# Side-chain replacements in an antibody Fv against PqqA binding protein

The target, PqqA binding protein from Kluyvera intermedia: MKDNVIPAFRRGYRMQWEAAQDSHVVLYPEGMAKLNETAVAILELVDGKQDVAAIVATLDARFPDAGGVGDDVKEFLQSAIEQKWIQCREPE

The starting Fv: VH: QVQLVQSGAEVKKPGASVKVSCKAFGYTFTRYGIHWVRQAPGQGLEWVGWISPALRLTRYAQKFQGRVTMTRDTSISTAYMELSRLRSDDTAVYYCARDRRIFSGSLDSWGQGTMVTVSS VL: DIQMTQSPSSVSASVGDRVTIACQASQYVGNFLNWYQQRPGKAPQLLIYAASKLQSGVPSRFSGSGSGTDFTLTINSLQPEDFATYYCQQTLASTLTFGGGTKLEIK

Backbone model:
Amino acid sequence: MKDNVIPAFRRGYRMQWEAAQDSHVVLYPEGMAKLNETAVAILELVDGKQDVAAIVATLDARFPDAGGVGDDVKEFLQSAIEQKWIQCREPE
Amino acid sequence: QVQLVQSGAEVKKPGASVKVSCKAFGYTFTRYGIHWVRQAPGQGLEWVGWISPALRLTRYAQKFQGRVTMTRDTSISTAYMELSRLRSDDTAVYYCARDRRIFSGSLDSWGQGTMVTVSS
Amino acid sequence: DIQMTQSPSSVSASVGDRVTIACQASQYVGNFLNWYQQRPGKAPQLLIYAASKLQSGVPSRFSGSGSGTDFTLTINSLQPEDFATYYCQQTLASTLTFGGGTKLEIK
């Protein structure tokens, strides 16, 4: 996954808090998926505007003692692409 | 080589506490999460919780909330799990395991296990 | 919590056989599913992560498939060291959960 691609939720997918589940979820046309805290931290930065490098830099600044979270972010985003929750575009 | 070495077997009475240690070798301890998973005799695997050694963040399975504390000492690359108010159904082998990441949930290296026996 | 149901609970097979083990999640987990092998008296070992990706050092006779709620572990051409208990595990939710296990025994 290149650092300059820009992730965005696919049409019909979004993240929100679900009080009945006591959890954030990704909503999709047929249902929902519960999310752990790592997934939430990454997906709340997926806005269709900032690239992977910017997302990683933001999370590195939030978690400076983690020693770099770039691999964690890219692995998660790749799984979310495979789930069709998100898609990435190249910058223009 | 990644290796996790756990403290030895423990025998406890109901109501006591136990603290199991997990010393990490062969990798940068603070870059990976540590999970604790238990297995009662003849039973399957049960997740107890997780700690980020760098971030001091923890997450516990709901059934252990209020009875379990996960800590670490980064100067000696060691994680700890303490379980209080022990009952007979806490008898199990307790494993520590390294996450492939900070929290992916994929546990790529496991300790040898620590048998904790709780008997009246 | 997301419940993980494995079937069968046990299976007898011979060296050289092909075996499939099923895992079903009570809720959607996407591809956030792992498989572990546990040999008698040993700690579990990661075989498959992200439903289908082989962990480093795992023989290619192991493969994982499925997505969403239904998953399969396949072992082609069983070897003597493959007789063990196999567990699936979801990693999508905040509480990680394992299946009940499938014991693979020598016939």
């Amino acid at each position: 996954m290149k650092d300059n691609v820009i992730p965005a939720f696919r049409r019909g997918y979004r993240m929100q808090w679900e009080a009945a589940q006591d959890s954030h979820v990704v909503l999709y046309p047929e249902g929902m998926a519960k999310l752990n805290e790592t997934a939430v931290a990454i997906l709340e930065l997926v806005d269709g505007k900032q690239d992977v490098a910017a997302i990683v830099a933001t999370l590195d600044a939030r978690f400076p003692d983690a020693g770099g979270v770039g691999d964690d972010v890219k692995e998660f985003l790749q799984s979310a692409i495979e789930q069709k929750w998100i898609q990435c575009r190249e910058p223009e | 080589q990644v290796q996790l070495v756990q403290s030895g077997a423990e025998v406890k009475k109901p109501g006591a506490s136990v603290k199991v240690s997990c010393k990490a070798f062969g990798y940068t301890f603070t870059r990976y999460g540590i999970h604790w998973v238990r297995q009662a005799p003849g039973q399957g695997l049960e997740w107890v919780g997780w700690i980020s050694p760098a971030l001091r963040l923890t997450r516990y399975a709901q059934k252990f909330q209020g009875r379990v504390t996960m800590t670490r000492d980064t100067s000696i690359s060691t994680a700890y799990m303490e379980l209080s108010r022990l009952r007979s159904d806490d008898t199990a082998v307790y494993y520590c395991a390294r996450d492939r990441r900070i929290f992916s949930g994929s546990l790529d290296s496991w300790g040898q296990g620590t048998m904790v026996t709780v008997s009246s | 919590d997301i419940q993980m149901t494995q079937s069968p609970s046990s299976v007898s097979a011979s060296v050289g056989d092909r075996v499939t083990i099923a895992c079903q999640a009570s809720q959607y987990v996407g591809n956030f599913l792992n498989w572990y092998q546990q040999r008698p008296g040993k700690a579990p070992q990661l075989l498959i992560y992200a439903a289908s990706k082989l962990q480093s050092g795992v023989p290619s006779r192991f493969s994982g498939s499925g997505s969403g709620t239904d998953f399969t572990l396949t072992i082609n051409s069983l070897q003597p060291e493959d007789f063990a208990t196999y567990y699936c595990q979801q990693t999508l939710a905040s509480t990680l959960t394992f299946g009940g296990g499938t014991k693979l025994e020598i016939k």

The site on the target combined hydrophobic side chains (I42, F63, V69, F76, W85), acidic ones (E37, D65, D72, E75, E82), the amides of N36 and Q83, and loop backbone at A66 to G68. Residues are numbered sequentially along each chain. Every structure and binding outcome here came from computational prediction, and none was measured.

1. With light-chain F32S+A93Y, predicted binding weakened greatly relative to the starting design, the first incumbent. F32 had rested against target F76, S79 and W85, while A93 only grazed the target. Losing the ring may have been costly, but no reliable pose emerged to show it.

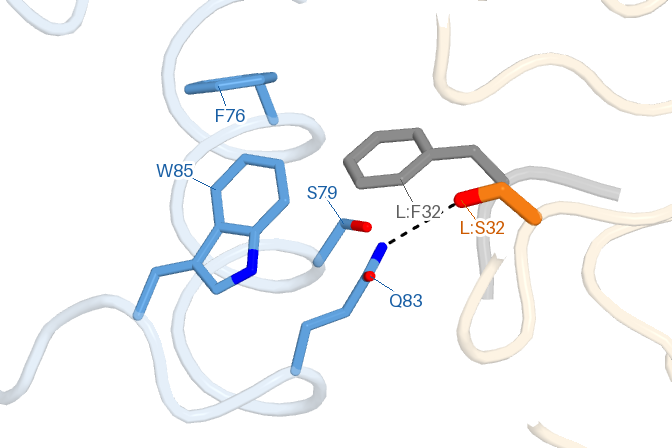
Light-chain F32S near target F76, S79 and W85, with the old side chain gray, the new one orange and target residues blue. Here and below, any dashes link polar atoms that lie close in one sampled model; only those that persist from model to model count as bonds in the text.

2. Judged against the incumbent, heavy-chain F103Y + light-chain Q27Y had a looser predicted hold. F103 had lain against target N36, and Q27 had skimmed target K34. The candidate could not be placed confidently, leaving the cause open.

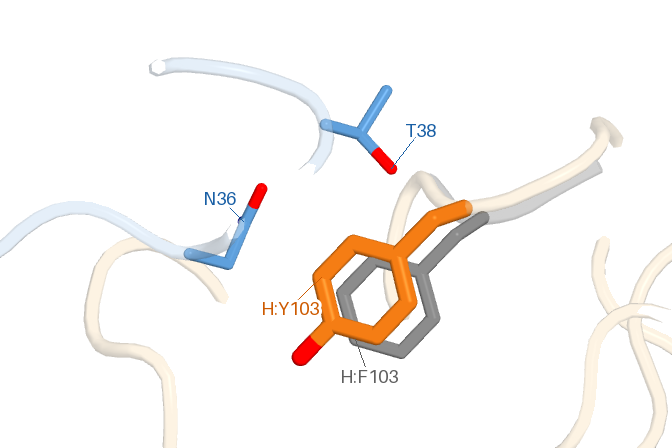
Heavy-chain F103Y near target N36 and T38.

3. With heavy-chain R31S + light-chain L92W, binding was expected to decrease sharply. R31 had hydrogen-bonded to the target backbone at G67 and G68. L92 had met target W85 and bonded through its backbone to target N36. Serine may have been too short or tryptophan too bulky, but the new pose was uncertain.

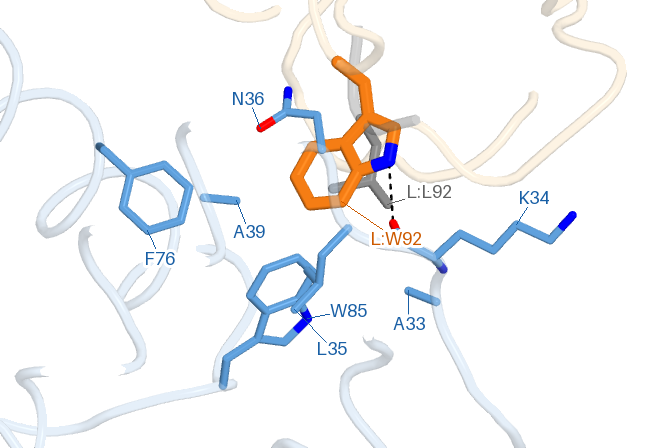
Light-chain L92W near target N36, F76 and W85.

4. For heavy-chain L55F+G105M, the prediction was greatly improved binding, and this candidate became the incumbent. L55 had touched target F63, D65 and A66; the phenylalanine kept F63 and reached the target helix at E37, T38 and A41. M105 brushed target N36, where glycine had made no steady contact, and heavy-chain R56 gained a salt bridge to target D65. The ring plausibly filled the space better, though neither replacement was tested alone.

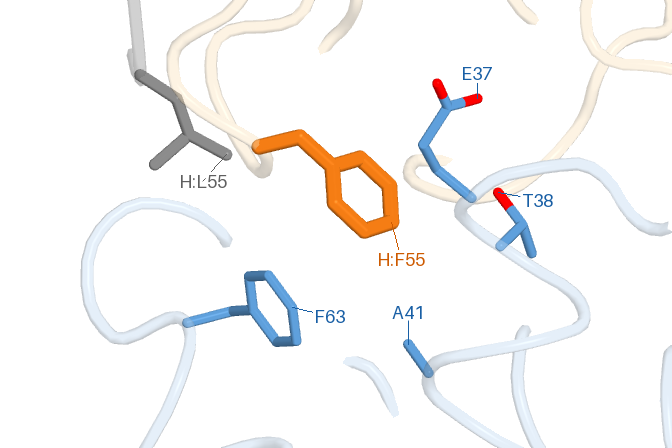
Heavy-chain L55F near target E37, T38, A41 and F63, with the old binder laid onto the new pose.

5. Against the new incumbent, heavy-chain F55A + light-chain N31H had a far looser modelled hold. It removed both the ring at 55 and an asparagine that had hydrogen-bonded to target E82 and Q83 in the starting design. Without a dependable pose, the two losses could not be weighed.

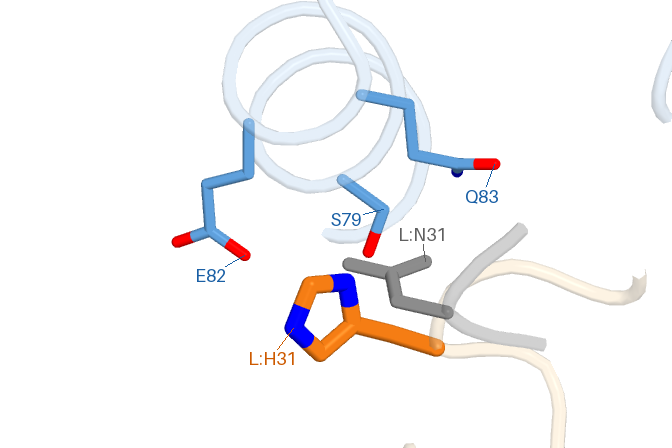
Light-chain N31H near target S79, E82 and Q83.

6. Once heavy-chain F55N+I102Y was introduced, binding was expected to decrease. Y102 kept the backbone bond to target D72 and extended its packing from target A66 to F63 and V69. N55, however, only grazed target F63, suggesting that the lost helix packing outweighed any gain.

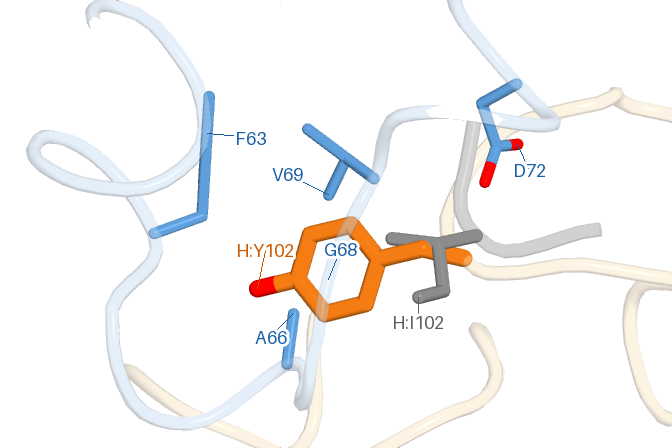
Heavy-chain I102Y near target F63, A66, V69 and D72.

7. Heavy-chain F103H + light-chain Y49K greatly weakened predicted binding. In this incumbent, F103 nestled among target T38, I42, F63, V69 and D72; histidine instead hydrogen-bonded to target D72 and E75. K49, in the framework, gained a salt bridge to target E75. These polar contacts apparently could not compensate for vacating a hydrophobic pocket.

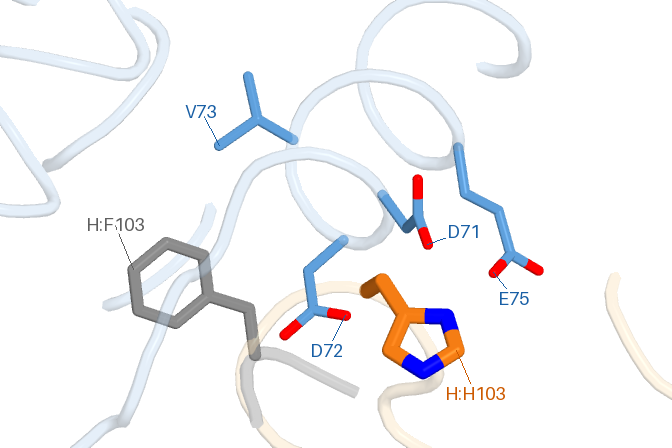
Heavy-chain F103H near target D72 and E75, with the old binder laid onto the new pose.

8. Compared with the incumbent, heavy-chain R31T+R101S had a looser predicted grip. T31 shifted its contacts along the target loop from A66 and G67 to D65 and A66. S101 still touched target D72 but lost the salt bridge to target E75. Shorter reach or less positive charge at this acidic surface may have been responsible.

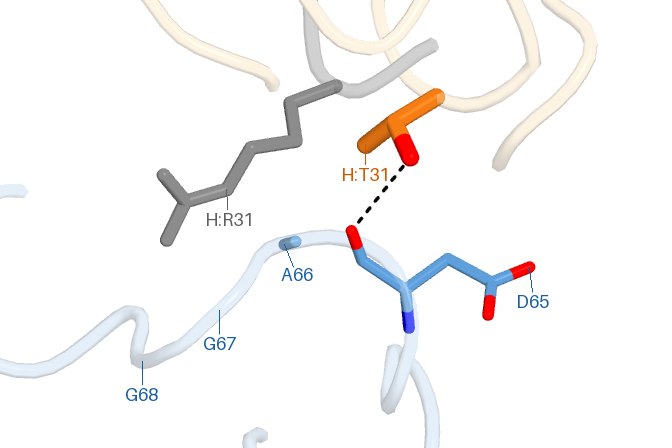
Heavy-chain R31T beside target D65 to G68.

9. With heavy-chain P53M+A54L, binding was expected to increase, and both replacements were carried forward. A54 had scarcely reached target F63, whereas leucine packed against target F63 and A66, extending the hydrophobic face of CDR-H2. Position 53 made no steady contact either way, although removing proline could have altered the loop.

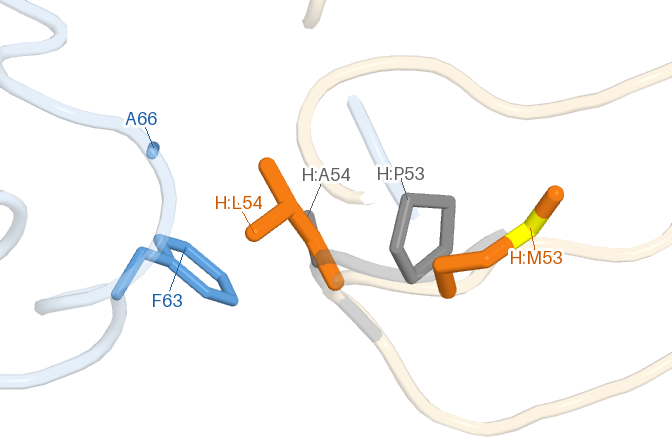
Heavy-chain P53M+A54L with target F63 and A66.

10. Heavy-chain R101G+I102R left predicted binding about unchanged, so the incumbent stayed. Glycine gave up the salt bridge to target E75. R102 kept isoleucine's contacts with target V69 and D72, adding a salt bridge to the latter and hydrogen bonds to the target backbone at A66 and G68. Gains and losses may have cancelled.

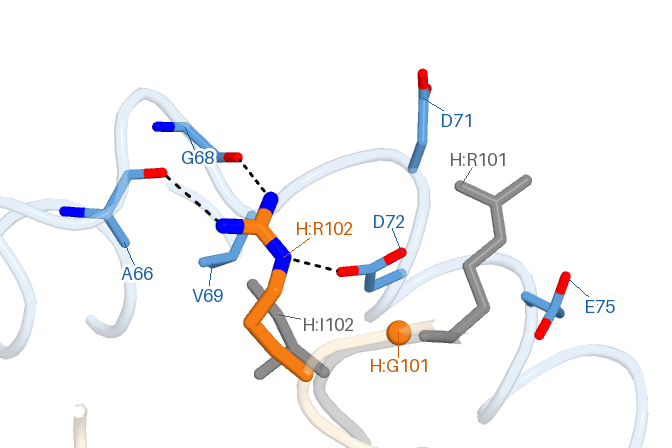
Heavy-chain R101G+I102R near target A66, G68, D72 and E75.

11. Judged against the incumbent, heavy-chain I102R+L107A had a firmer predicted hold and took its place. R102 made the same contacts as in the previous candidate, now with heavy-chain R101 retained. Adjacent arginines plausibly suited the acidic helix. Position 107 had no steady target contact before or after, but an indirect contribution remained possible.

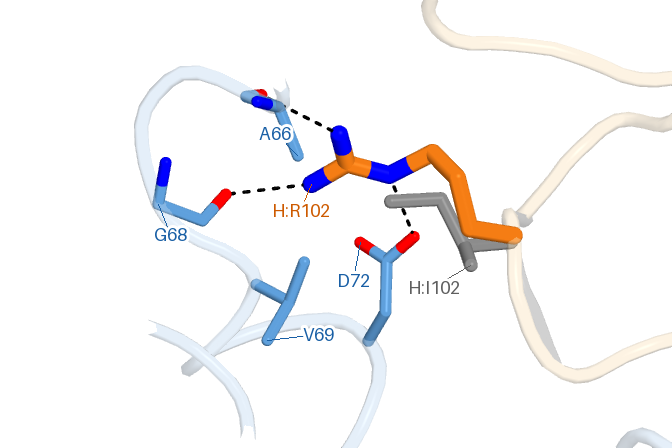
Heavy-chain I102R near target A66, G68, V69 and D72.

12. With light-chain N31G+A93H, binding was expected to fall steeply. Glycine kept its backbone bond to target Q83 but lost asparagine's side-chain bonds to target S79 and Q83. H93 settled against target A33 and K34, which apparently did not make up for that network.

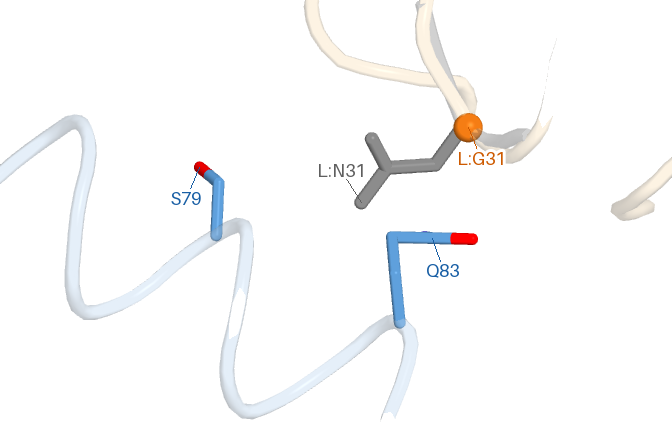
Light-chain N31G near target S79 and Q83.

13. For heavy-chain L54I + light-chain F32H, the prediction was much weaker binding. I54 preserved the contacts with target F63 and A66. H32 still met target W85 and bonded to target Q83, but lost target A39 and F76, making reduced hydrophobic packing there the likelier cause.

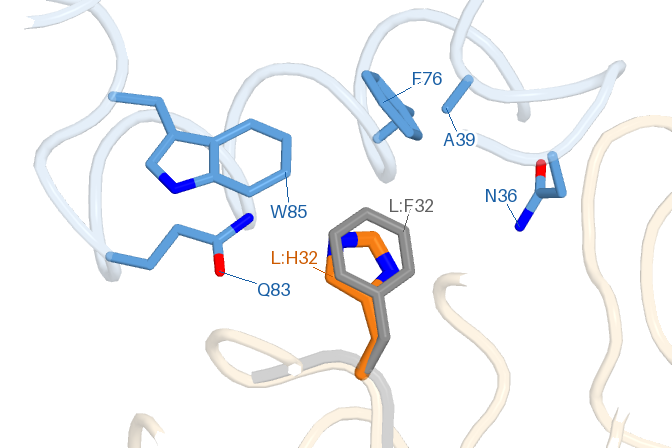
Light-chain F32H near target A39, F76, Q83 and W85.

14. Beside the incumbent, heavy-chain R102K + light-chain A93L had a looser computed hold. Lysine reproduced arginine's polar bonds but packed against target A66 instead of V69, while L93 leaned on target K34. Heavy-chain F103 lost contact with target D72 and V73, so a disturbed CDR-H3 may have contributed.

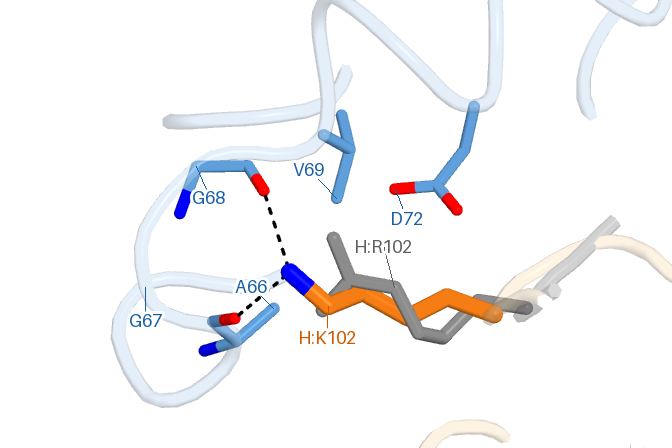
Heavy-chain R102K near target A66, G68, V69 and D72.

15. Once heavy-chain R56K + light-chain Y49E was introduced, binding was expected to decline. Neither residue at 56 steadily touched the target. Y49 had only brushed target E75, and glutamate put a like charge beside it, suggesting repulsion. Lysine at 49 had also fared poorly, though alongside heavy-chain F103H.

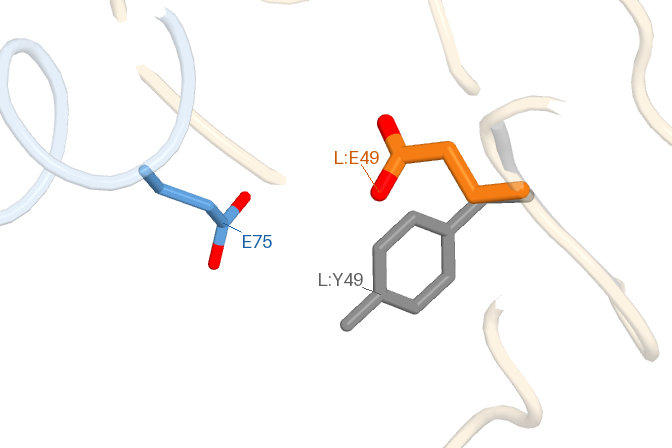
Light-chain Y49E near target E75.

16. Heavy-chain R101A+R102I left predicted binding roughly level, and the incumbent remained. Both positions lost their salt bridges, although isoleucine kept the packing against target V69 and D72. Heavy-chain R31 picked up bonds to target G68 and D72, perhaps compensating. The arginine pair therefore appeared dispensable, a caution against crediting I102R alone for the earlier gain.

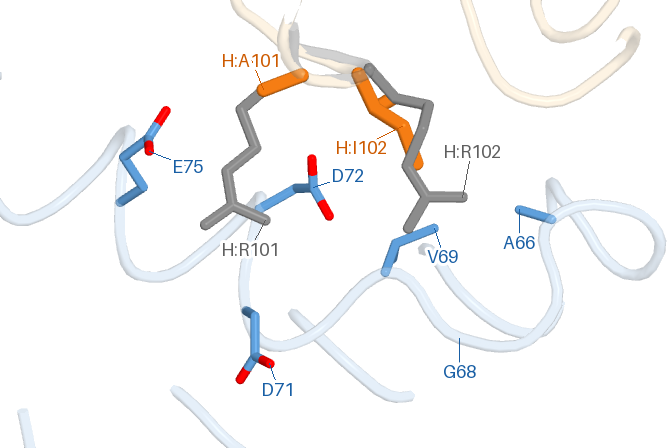
Heavy-chain R101A+R102I near target V69, D72 and E75.

17. Judged against the incumbent, heavy-chain F55L + light-chain L92D had a far looser predicted hold. L55 kept target T38 and F63 but traded target A41 for E37. D92 lost one hydrogen bond to target N36 and set a charge against target W85. Poorer packing and the cost of desolvating aspartate were both plausible causes.

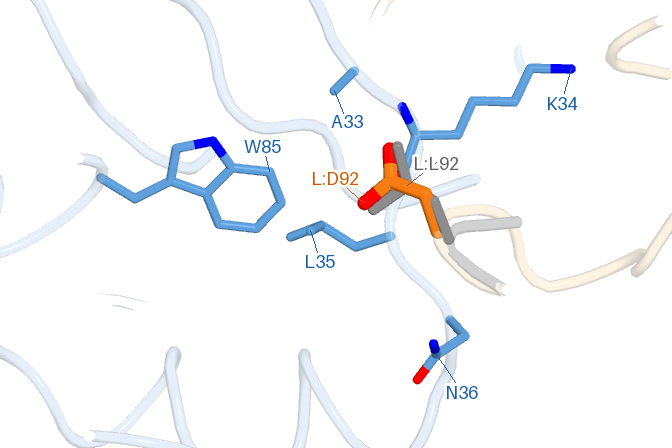
Light-chain L92D near target N36 and W85.

The best design was candidate 11, carrying heavy-chain P53M+A54L+L55F+I102R+G105M+L107A and the original light chain. It was predicted to bind far better than the start.

Its sequence: VH: QVQLVQSGAEVKKPGASVKVSCKAFGYTFTRYGIHWVRQAPGQGLEWVGWISMLFRLTRYAQKFQGRVTMTRDTSISTAYMELSRLRSDDTAVYYCARDRRRFSMSADSWGQGTMVTVSS VL: DIQMTQSPSSVSASVGDRVTIACQASQYVGNFLNWYQQRPGKAPQLLIYAASKLQSGVPSRFSGSGSGTDFTLTINSLQPEDFATYYCQQTLASTLTFGGGTKLEIK

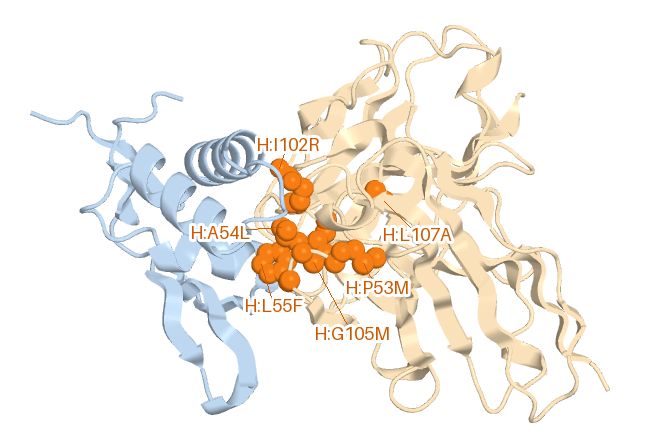
The final complex, with the target pale blue, the binder pale orange and side chains that differ from the start as orange spheres.

Against this target, the predictions favored hydrophobic side chains around target F63: leucine at heavy-chain 54 and phenylalanines at heavy-chain 55 and 103. A second patch, around target F76 and W85, suited light-chain F32 and L92. Beside it, they favored light-chain N31 bonding to target S79 and Q83, and the backbone of light-chain 91 and 92 bonding to target N36.

Positive charge suited target D72 and E75, but its source seemed flexible, since heavy-chain 101 and 102 tolerated neutral residues while heavy-chain R31 and R100 remained. The predictions argued against smaller or more polar substitutes for the three phenylalanines, glycine or histidine at light-chain 31, and acids at light-chain 49 or 92. Every candidate that enlarged light-chain A93 also fared worse. Because all replacements came in pairs, each single-position preference remained an inference.